# Reshaping a nanobody against an XRE family regulator

The starting design was a nanobody of 123 residues that had no reliably predicted position on its target, a bacterial transcriptional regulator of the XRE family. All structures and effects described here were computed, and none was measured by experiment.

Target sequence: MRKSISDSITKTVRDLNKSGLVDDITLRNIEKLCLPEVKDYSPKKITEIRKRFNLSQAALASVFNISTSTVQKWEQGNKKPTGASRKLLDIMERKGLEALM

Starting nanobody: QVQLQESGGGLVQAGGSLRLSCTASGRTSSTKNMGWFRQAPGKEREFVATVVWIRGITDYADSVKGRFTISRDNAKNTVYLQMNSLKPEDTAVYYCAAARRLVFGAIGGYDYWGQGTQVTVSS

This is the structural model for those sequences.
């Protein structure tokens, strides 16, 4: 299911649940069908993942095709990964570095 | 199996430069990256630099960053380590290594090793 359609369906069902028209079980089932779980990554978690693969911040930046400064800000807590970067971290953590290359 | 042959080691004065070469032969298409490690007397072998075959991504140990440059020649299956601004603490046996998996600086992930070449930096 496309992400934009999935987001729209999920928001509608949540609104209906808040108004009592859809029960909690139905809401939970629709959320499982429509959205993959999106992880938030703490600075500590990002550092842990990077070190698990023995990457420097510069090497991680190169793998993700982003600036080294961006990785530094993630690990300092000055910026959060968004969009494609969260997905790339998820893939790297679950399937390993070779899945990204 | 992959065989690795290092060359270019020797004696150099502090502040000088040296270029190491490592040529891979055999089933080289199975390797994903090559790198350089070094071992000083009485110390553990440590990571120096690596280059990934796909995309040419490089990484370096902090102690050599800005002074050493790893590069490759895919046509010759050769990697180079250009070592500039050499210091006495760079004295070590330098080993070329190759990996079938993508491992960057992780020594335990390298499958093939050369015999090593001695680099000695005099003060």
């Amino acid at each position: 299911m496309r992400k934009s359609i999935s987001d729209s369906i999920t928001k509608t069902v949540r609104d209906l649940n808040k108004s009592g028209l859809v029960d909690d079980i139905t809401l939970r089932n629709i959320e499982k069908l429509c959205l993959p779980e999106v992880k938030d990554y703490s600075p500590k978690k990002i550092t842990e993942i990077r070190k698990r693969f023995n990457l420097s911040q510069a090497a991680l930046a190169s793998v993700f095709n982003i600036s080294t400064s961006t990785v530094q800000k993630w690990e300092q807590g000055n910026k959060k990964p968004t969009g494609a970067s969260r997905k790339l971290l998820d893939i790297m953590e679950r399937k390993g570095l070779e899945a990204l290359m | 199996q992959v065989q690795l042959q290092e060359s270019g080691g020797g004696l150099v004065q502090a502040g000088g430069s040296l270029r190491l070469s490592c040529t891979a032969s055999g089933r080289t298409s199975s390797t994903k990256n090559m790198g350089w490690f070094r071992q000083a007397p009485g110390k553990e072998r440590e990571f120096v630099a690596t280059v990934v075959w796909i995309r040419g991504i490089t990484d370096y140990a902090d102690s050599v960053k800005g002074r050493f440059t790893i590069s490759r020649d895919n046509a010759k299956n050769t990697v180079y380590l250009q070592m500039n601004s050499l210091k006495p603490e760079d004295t070590a046996v330098y080993y070329c290594a190759a990996a079938r998996r993508l491992v960057f600086g992780a020594i335990g992930g390298y499958d093939y090793w050369g015999q090593g070449t001695q680099v000695t930096v005099s003060s």

Residues are numbered sequentially along each chain, not by an antibody scheme. Every substitution was made in one of the nanobody's binding loops (CDR1, CDR2 and CDR3). Each variant was built from, and compared with, the best design so far, called the template.

## The three binding loops

The first variant changed Lys32 to Asn in CDR1 and Ile57 to Lys in CDR2. Neither original residue had contacts that could be trusted. Against the target, this form was predicted to perform worse than the template and was dropped. It also lacked a dependable pose, so contacts could not explain the result.

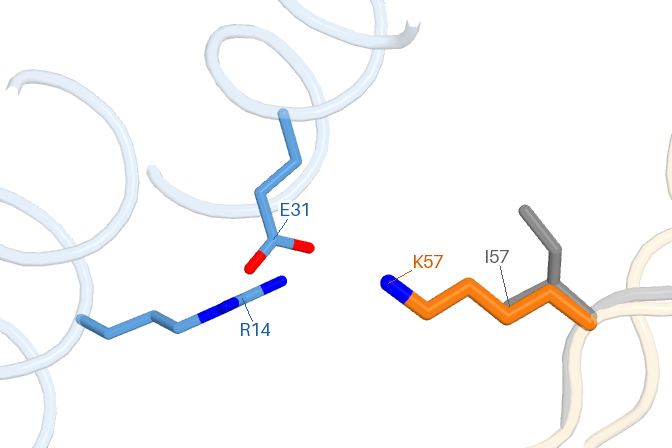
Ile57 to Lys near target Arg14 and Glu31, with the old binder laid onto the new pose, the old side chain gray, the new one orange and target residues blue. In every panel, a dashed line is a polar contact in that particular model; the text follows the consensus of the predictions, so the two can differ.

The next variant changed Asn33 to Leu in CDR1 and Gly105 to Asn in CDR3, again at positions with no established partners. Following these substitutions, the modelled complex showed improved binding, and the variant became the template. The nanobody now had a defined position, with its Asn105 resting against target Asn54 and hydrogen bonding to that residue's backbone. Binder Leu33 made no consistent contact. The new amide may have anchored CDR3, although an indirect contribution from the leucine could not be excluded.

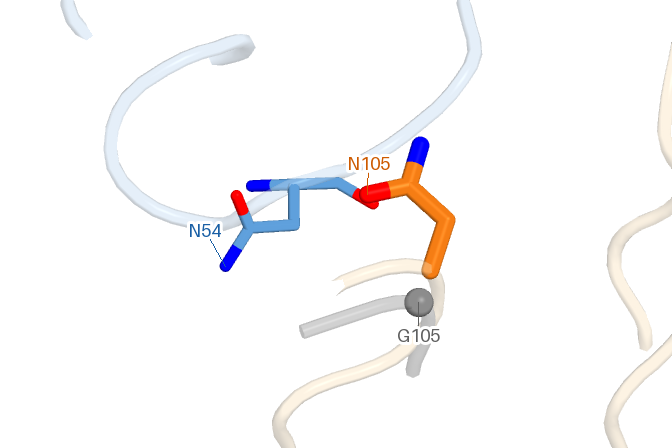
Gly105 to Asn beside target Asn54.

## Around the target's Asn54 loop and Leu97 helix

Asp59 to Asn in CDR2 was combined with Ala106 to Asp in CDR3. The aspartate had touched target Ser56 and Ala59, hydrogen bonding to the serine's side chain and backbone, while the alanine had lain against target Asn54. The pair greatly weakened predicted binding, and the pose became uncertain. Asparagine accepts hydrogen bonds less well than aspartate, and a charge may fit poorly where a methyl group sat, so either change could have been responsible.

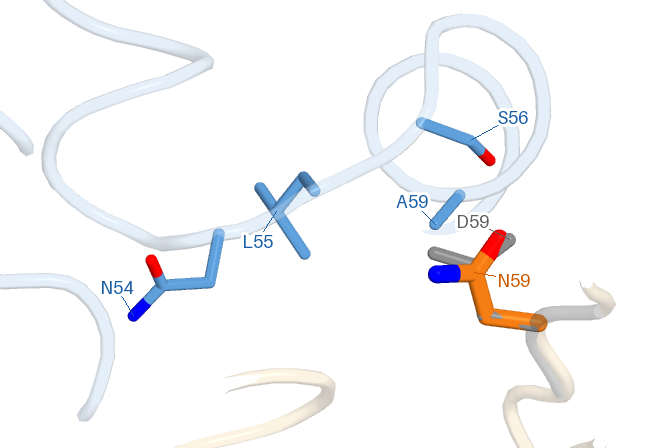
Asp59 to Asn, laid onto the earlier pose, near target Ser56 and Ala59.

Within CDR3, Phe104 to Lys was paired with Ala106 to Ser. The ring had packed against target Asn54, Leu55 and Leu97, and the alanine against the same asparagine. This form performed far worse than the template in the predictions and could not be placed reliably. A charged amine was probably a poor partner for two leucines, though the serine's effect was not separated.

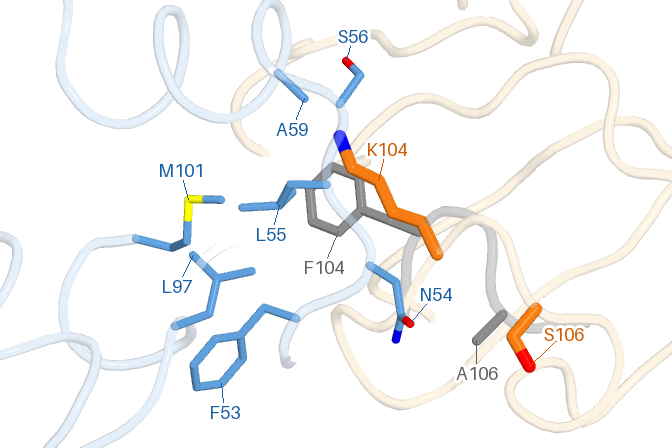
Phe104 to Lys and Ala106 to Ser, laid onto the earlier pose, near target Asn54, Leu55 and Leu97.

Another variant changed Asp59 to Ser and Leu102 to Arg. The aspartate had supplied the bonds to target Ser56, and the CDR3 leucine had nestled among target Leu97, Glu98 and Met101. After these changes, the complex showed severely impaired computed binding, with no settled pose. Serine may have been too short to keep both bonds, and arginine too polar for a partly hydrophobic site, despite the nearby glutamate.

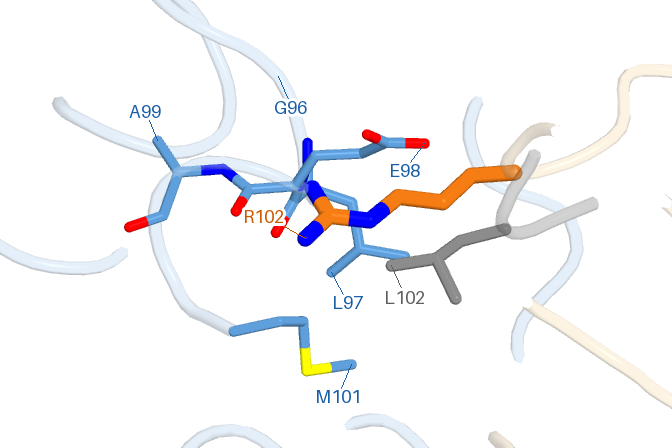
Leu102 to Arg, laid onto the earlier pose, near target Leu97, Glu98 and Met101.

Lys32 to His came with Phe104 to Thr. The lysine had formed a salt bridge with target Glu98, and the ring had spanned target Leu55 and Leu97. Together the substitutions sharply weakened predicted binding and left the nanobody's position unclear. Histidine is shorter than lysine and mostly uncharged, and threonine covers much less surface than phenylalanine, so both interactions may have suffered.

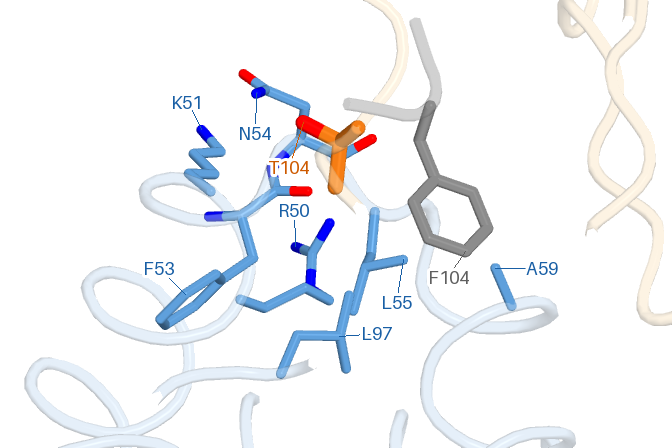
Phe104 to Thr, laid onto the earlier pose, near target Asn54, Leu55 and Leu97.

Ile57 to Asp was then combined with Leu102 to Arg. The isoleucine had touched target Ser62, Val63 and Met101, sharing the methionine with binder Leu102. Against the target, this form was expected to perform far worse than the template. No trustworthy pose emerged. The likely cost was placing charges against nonpolar side chains, although neither substitution was tested alone.

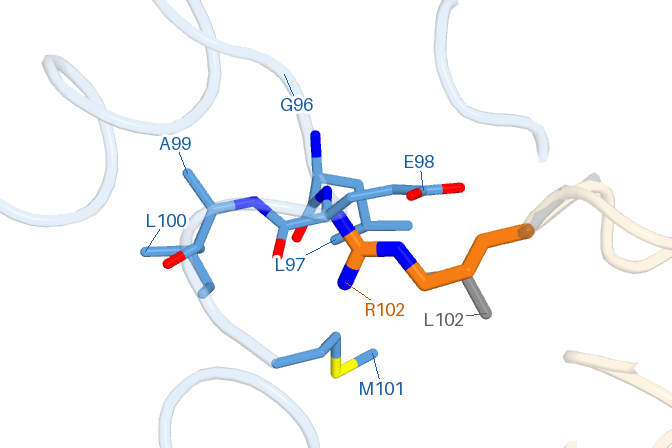
Leu102 to Arg, laid onto the earlier pose, beside target Gly96 through Met101.

Asn105 to Leu, made alone, replaced the side chain that had bonded to the backbone of target Asn54. Following this substitution, the modelled complex showed impaired binding, and the template was kept. Leucine still touched target Asn54 but made no hydrogen bond, suggesting that this loop suited a polar neighbour better than a hydrocarbon of similar size.

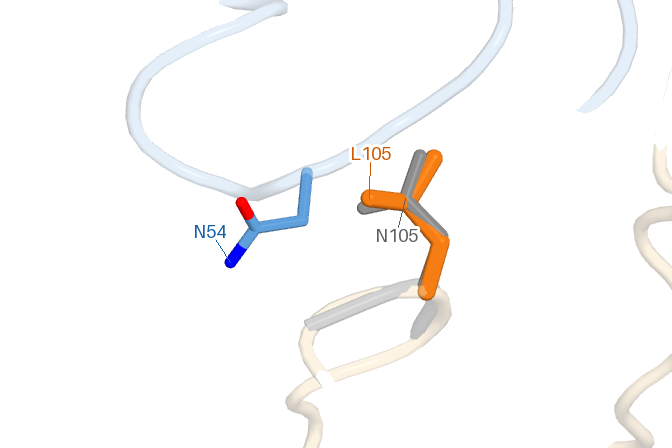
Asn105 to Leu beside target Asn54.

## CDR2 and the target's C-terminus

Arg55 to Ile replaced a residue that had hydrogen bonded to the backbone of target Leu100 and leaned on target Met101. The substitution greatly weakened predicted binding, and the pose was no longer dependable. Arginine can reach a backbone carbonyl while its long stem packs against a neighbour, a double role that short, nonpolar isoleucine presumably could not fill.

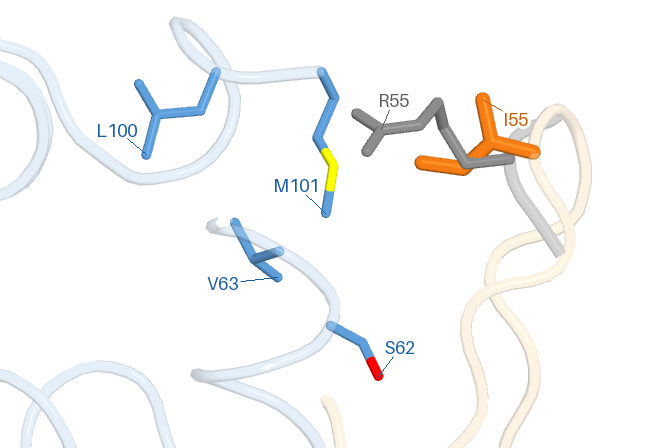
Arg55 to Ile, laid onto the earlier pose, near target Ser62, Val63, Leu100 and Met101.

Val52 to Thr exchanged a methyl group for a hydroxyl in a side chain that had touched target Met101. This form was predicted to perform far better than the template and replaced it. Threonine kept the methionine contact, while binder Arg55 gained packing against target Val63 and a hydrogen bond to its backbone. The hydroxyl may have adjusted CDR2 so that the arginine sat better, an example of how a substitution can act through a neighbour.

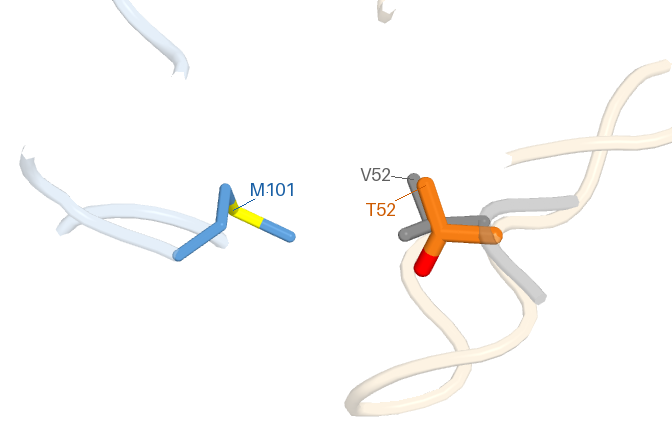
Val52 to Thr beside target Met101.

On this template, Arg55 to Ile was combined with Ile57 to Ala. The arginine had bonded to the backbone of target Ser62, Val63 and Leu100, and the isoleucine had covered target Ser62, Val63 and Met101. With both changes, the complex showed severely impaired computed binding and no clear pose. Losing the arginine had already been costly alone, so the alanine's share remained unknown.

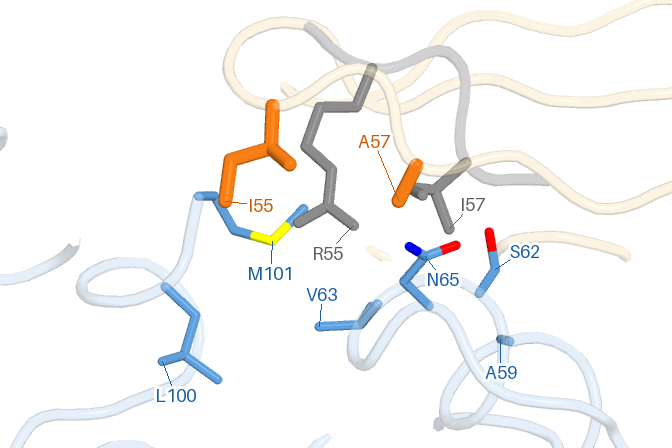
Arg55 to Ile and Ile57 to Ala near target Ser62, Val63, Leu100 and Met101.

## CDR3 and the surrounding rim

Phe104 to Trp was paired with Asn105 to Thr. The ring had lain against target Asn54, Leu55 and Leu97, while binder Asn105, in this template, had touched target Asn54 without a hydrogen bond. The pair strongly weakened predicted binding, leaving no reliable placement. Tryptophan may have been too bulky, or the branched threonine may have disturbed the loop.

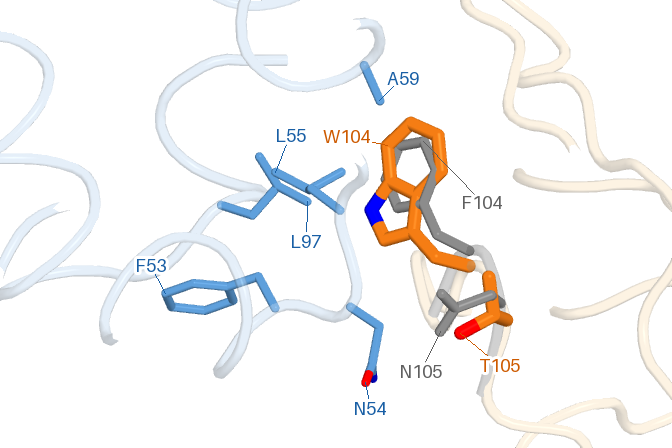
Phe104 to Trp and Asn105 to Thr near target Asn54, Leu55 and Leu97.

Thr58 to Ser in CDR2 came with Phe104 to Leu. The threonine had only grazed target Ala59, whereas the ring had met target Asn54, Leu55 and Leu97. In the predictions, this form performed far worse than the template, and its pose was uncertain. Hydrophobicity without the flat ring may have been insufficient, although the serine could also have contributed.

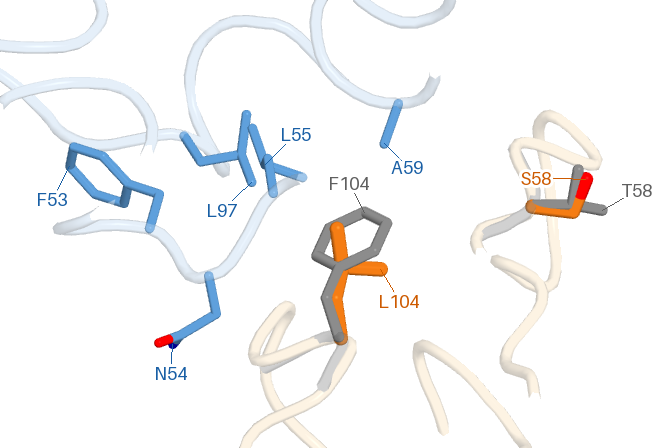
Phe104 to Leu and Thr58 to Ser, laid onto the earlier pose, near target Leu55, Ala59 and Leu97.

Thr31 to Ile altered a CDR1 residue with no lasting target contact. Following the substitution, the modelled complex showed impaired binding, so threonine stayed. Isoleucine found no regular partner either, and the contacts did not explain the loss.

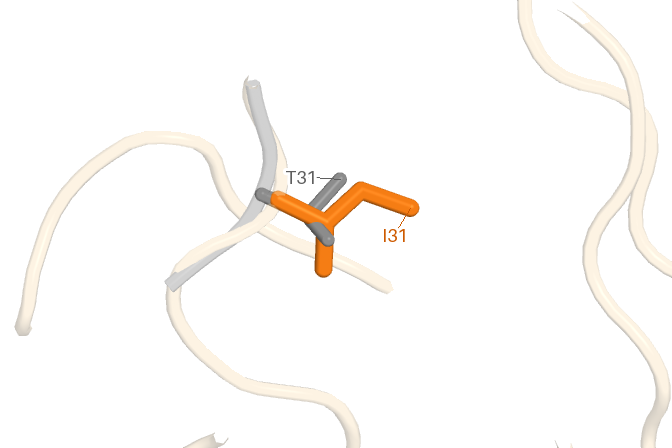
Thr31 to Ile, with no target residue close enough to be drawn.

Trp53 to Arg in CDR2 was combined with Asn105 to Gln. The tryptophan had made no consistent contact, and the asparagine had rested on target Asn54. The pair improved predicted binding and was carried forward. Binder Arg53 had no steady partner, while Gln105 kept the packing and gained a hydrogen bond between its own backbone and that of target Asn54. The longer side chain may have let the backbones align, but the gain could not be assigned to either substitution.

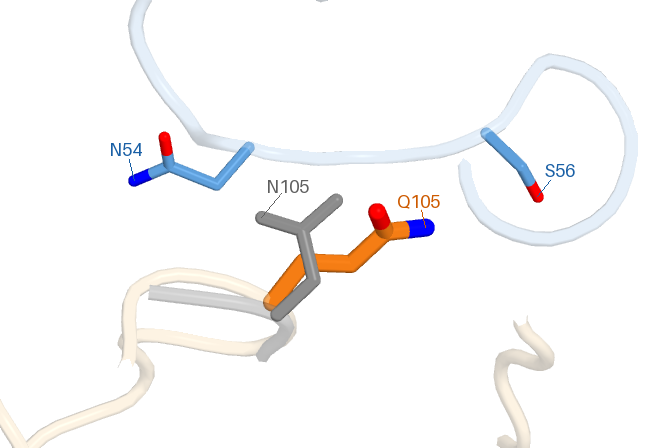
Asn105 to Gln near target Asn54 and Ser56.

Ile54 to Pro changed a CDR2 residue that had just brushed target Met101. The substitution weakened predicted binding and was not kept. Proline made the same marginal contact, but binder Arg55 lost its packing against the methionine. Proline's constrained backbone probably shifted the adjacent arginine.

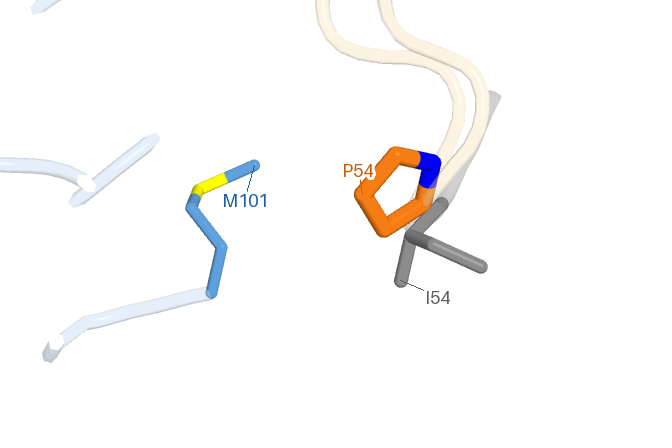
Ile54 to Pro beside target Met101.

## The assembled interface

The best design overall carried Asn33 to Leu, Val52 to Thr, Trp53 to Arg and Gly105 to Gln, the last by way of asparagine. It was predicted to bind far better than the starting nanobody, and its interface was modelled with confidence.

Final nanobody: QVQLQESGGGLVQAGGSLRLSCTASGRTSSTKLMGWFRQAPGKEREFVATVTRIRGITDYADSVKGRFTISRDNAKNTVYLQMNSLKPEDTAVYYCAAARRLVFQAIGGYDYWGQGTQVTVSS

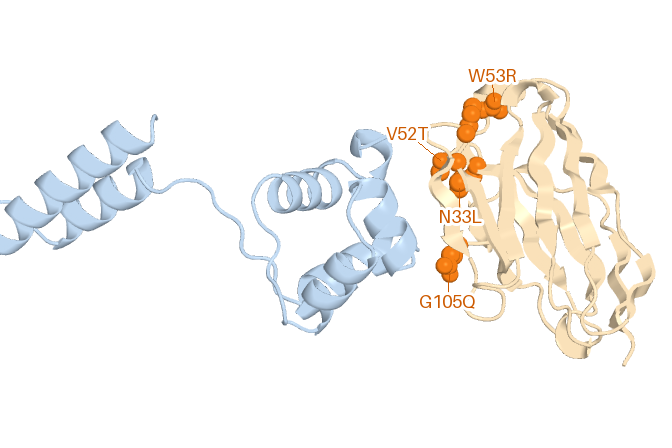
The whole final complex, with the target pale blue, the binder pale orange and side chains that differ from the start as orange spheres.

For this target, the predictions favored a hydrophobic centre supported by polar contacts. Binder Phe104 lay on target Leu55 and Leu97, binder Leu102 on target Leu97 and Met101, and binder Ile57 on target Val63 and Met101. Around them, binder Asp59 hydrogen bonded to target Ser56, binder Lys32 paired with target Glu98, and binder Ala106 offered a small side chain to target Asn54. These positions were changed only in pairs, so their individual requirements remained inferences.

Single substitutions gave firmer guidance. The predictions favored arginine, a long hydrogen bond donor, at binder position 55 and threonine over valine at 52. At 105 they preferred an amide to leucine, with glutamine in the best design. They disfavored proline at binder position 54 and isoleucine at 31, as well as every variant that put a charge into the hydrophobic centre, replaced binder Asp59 or Lys32, or exchanged binder Phe104, even for another hydrophobic residue.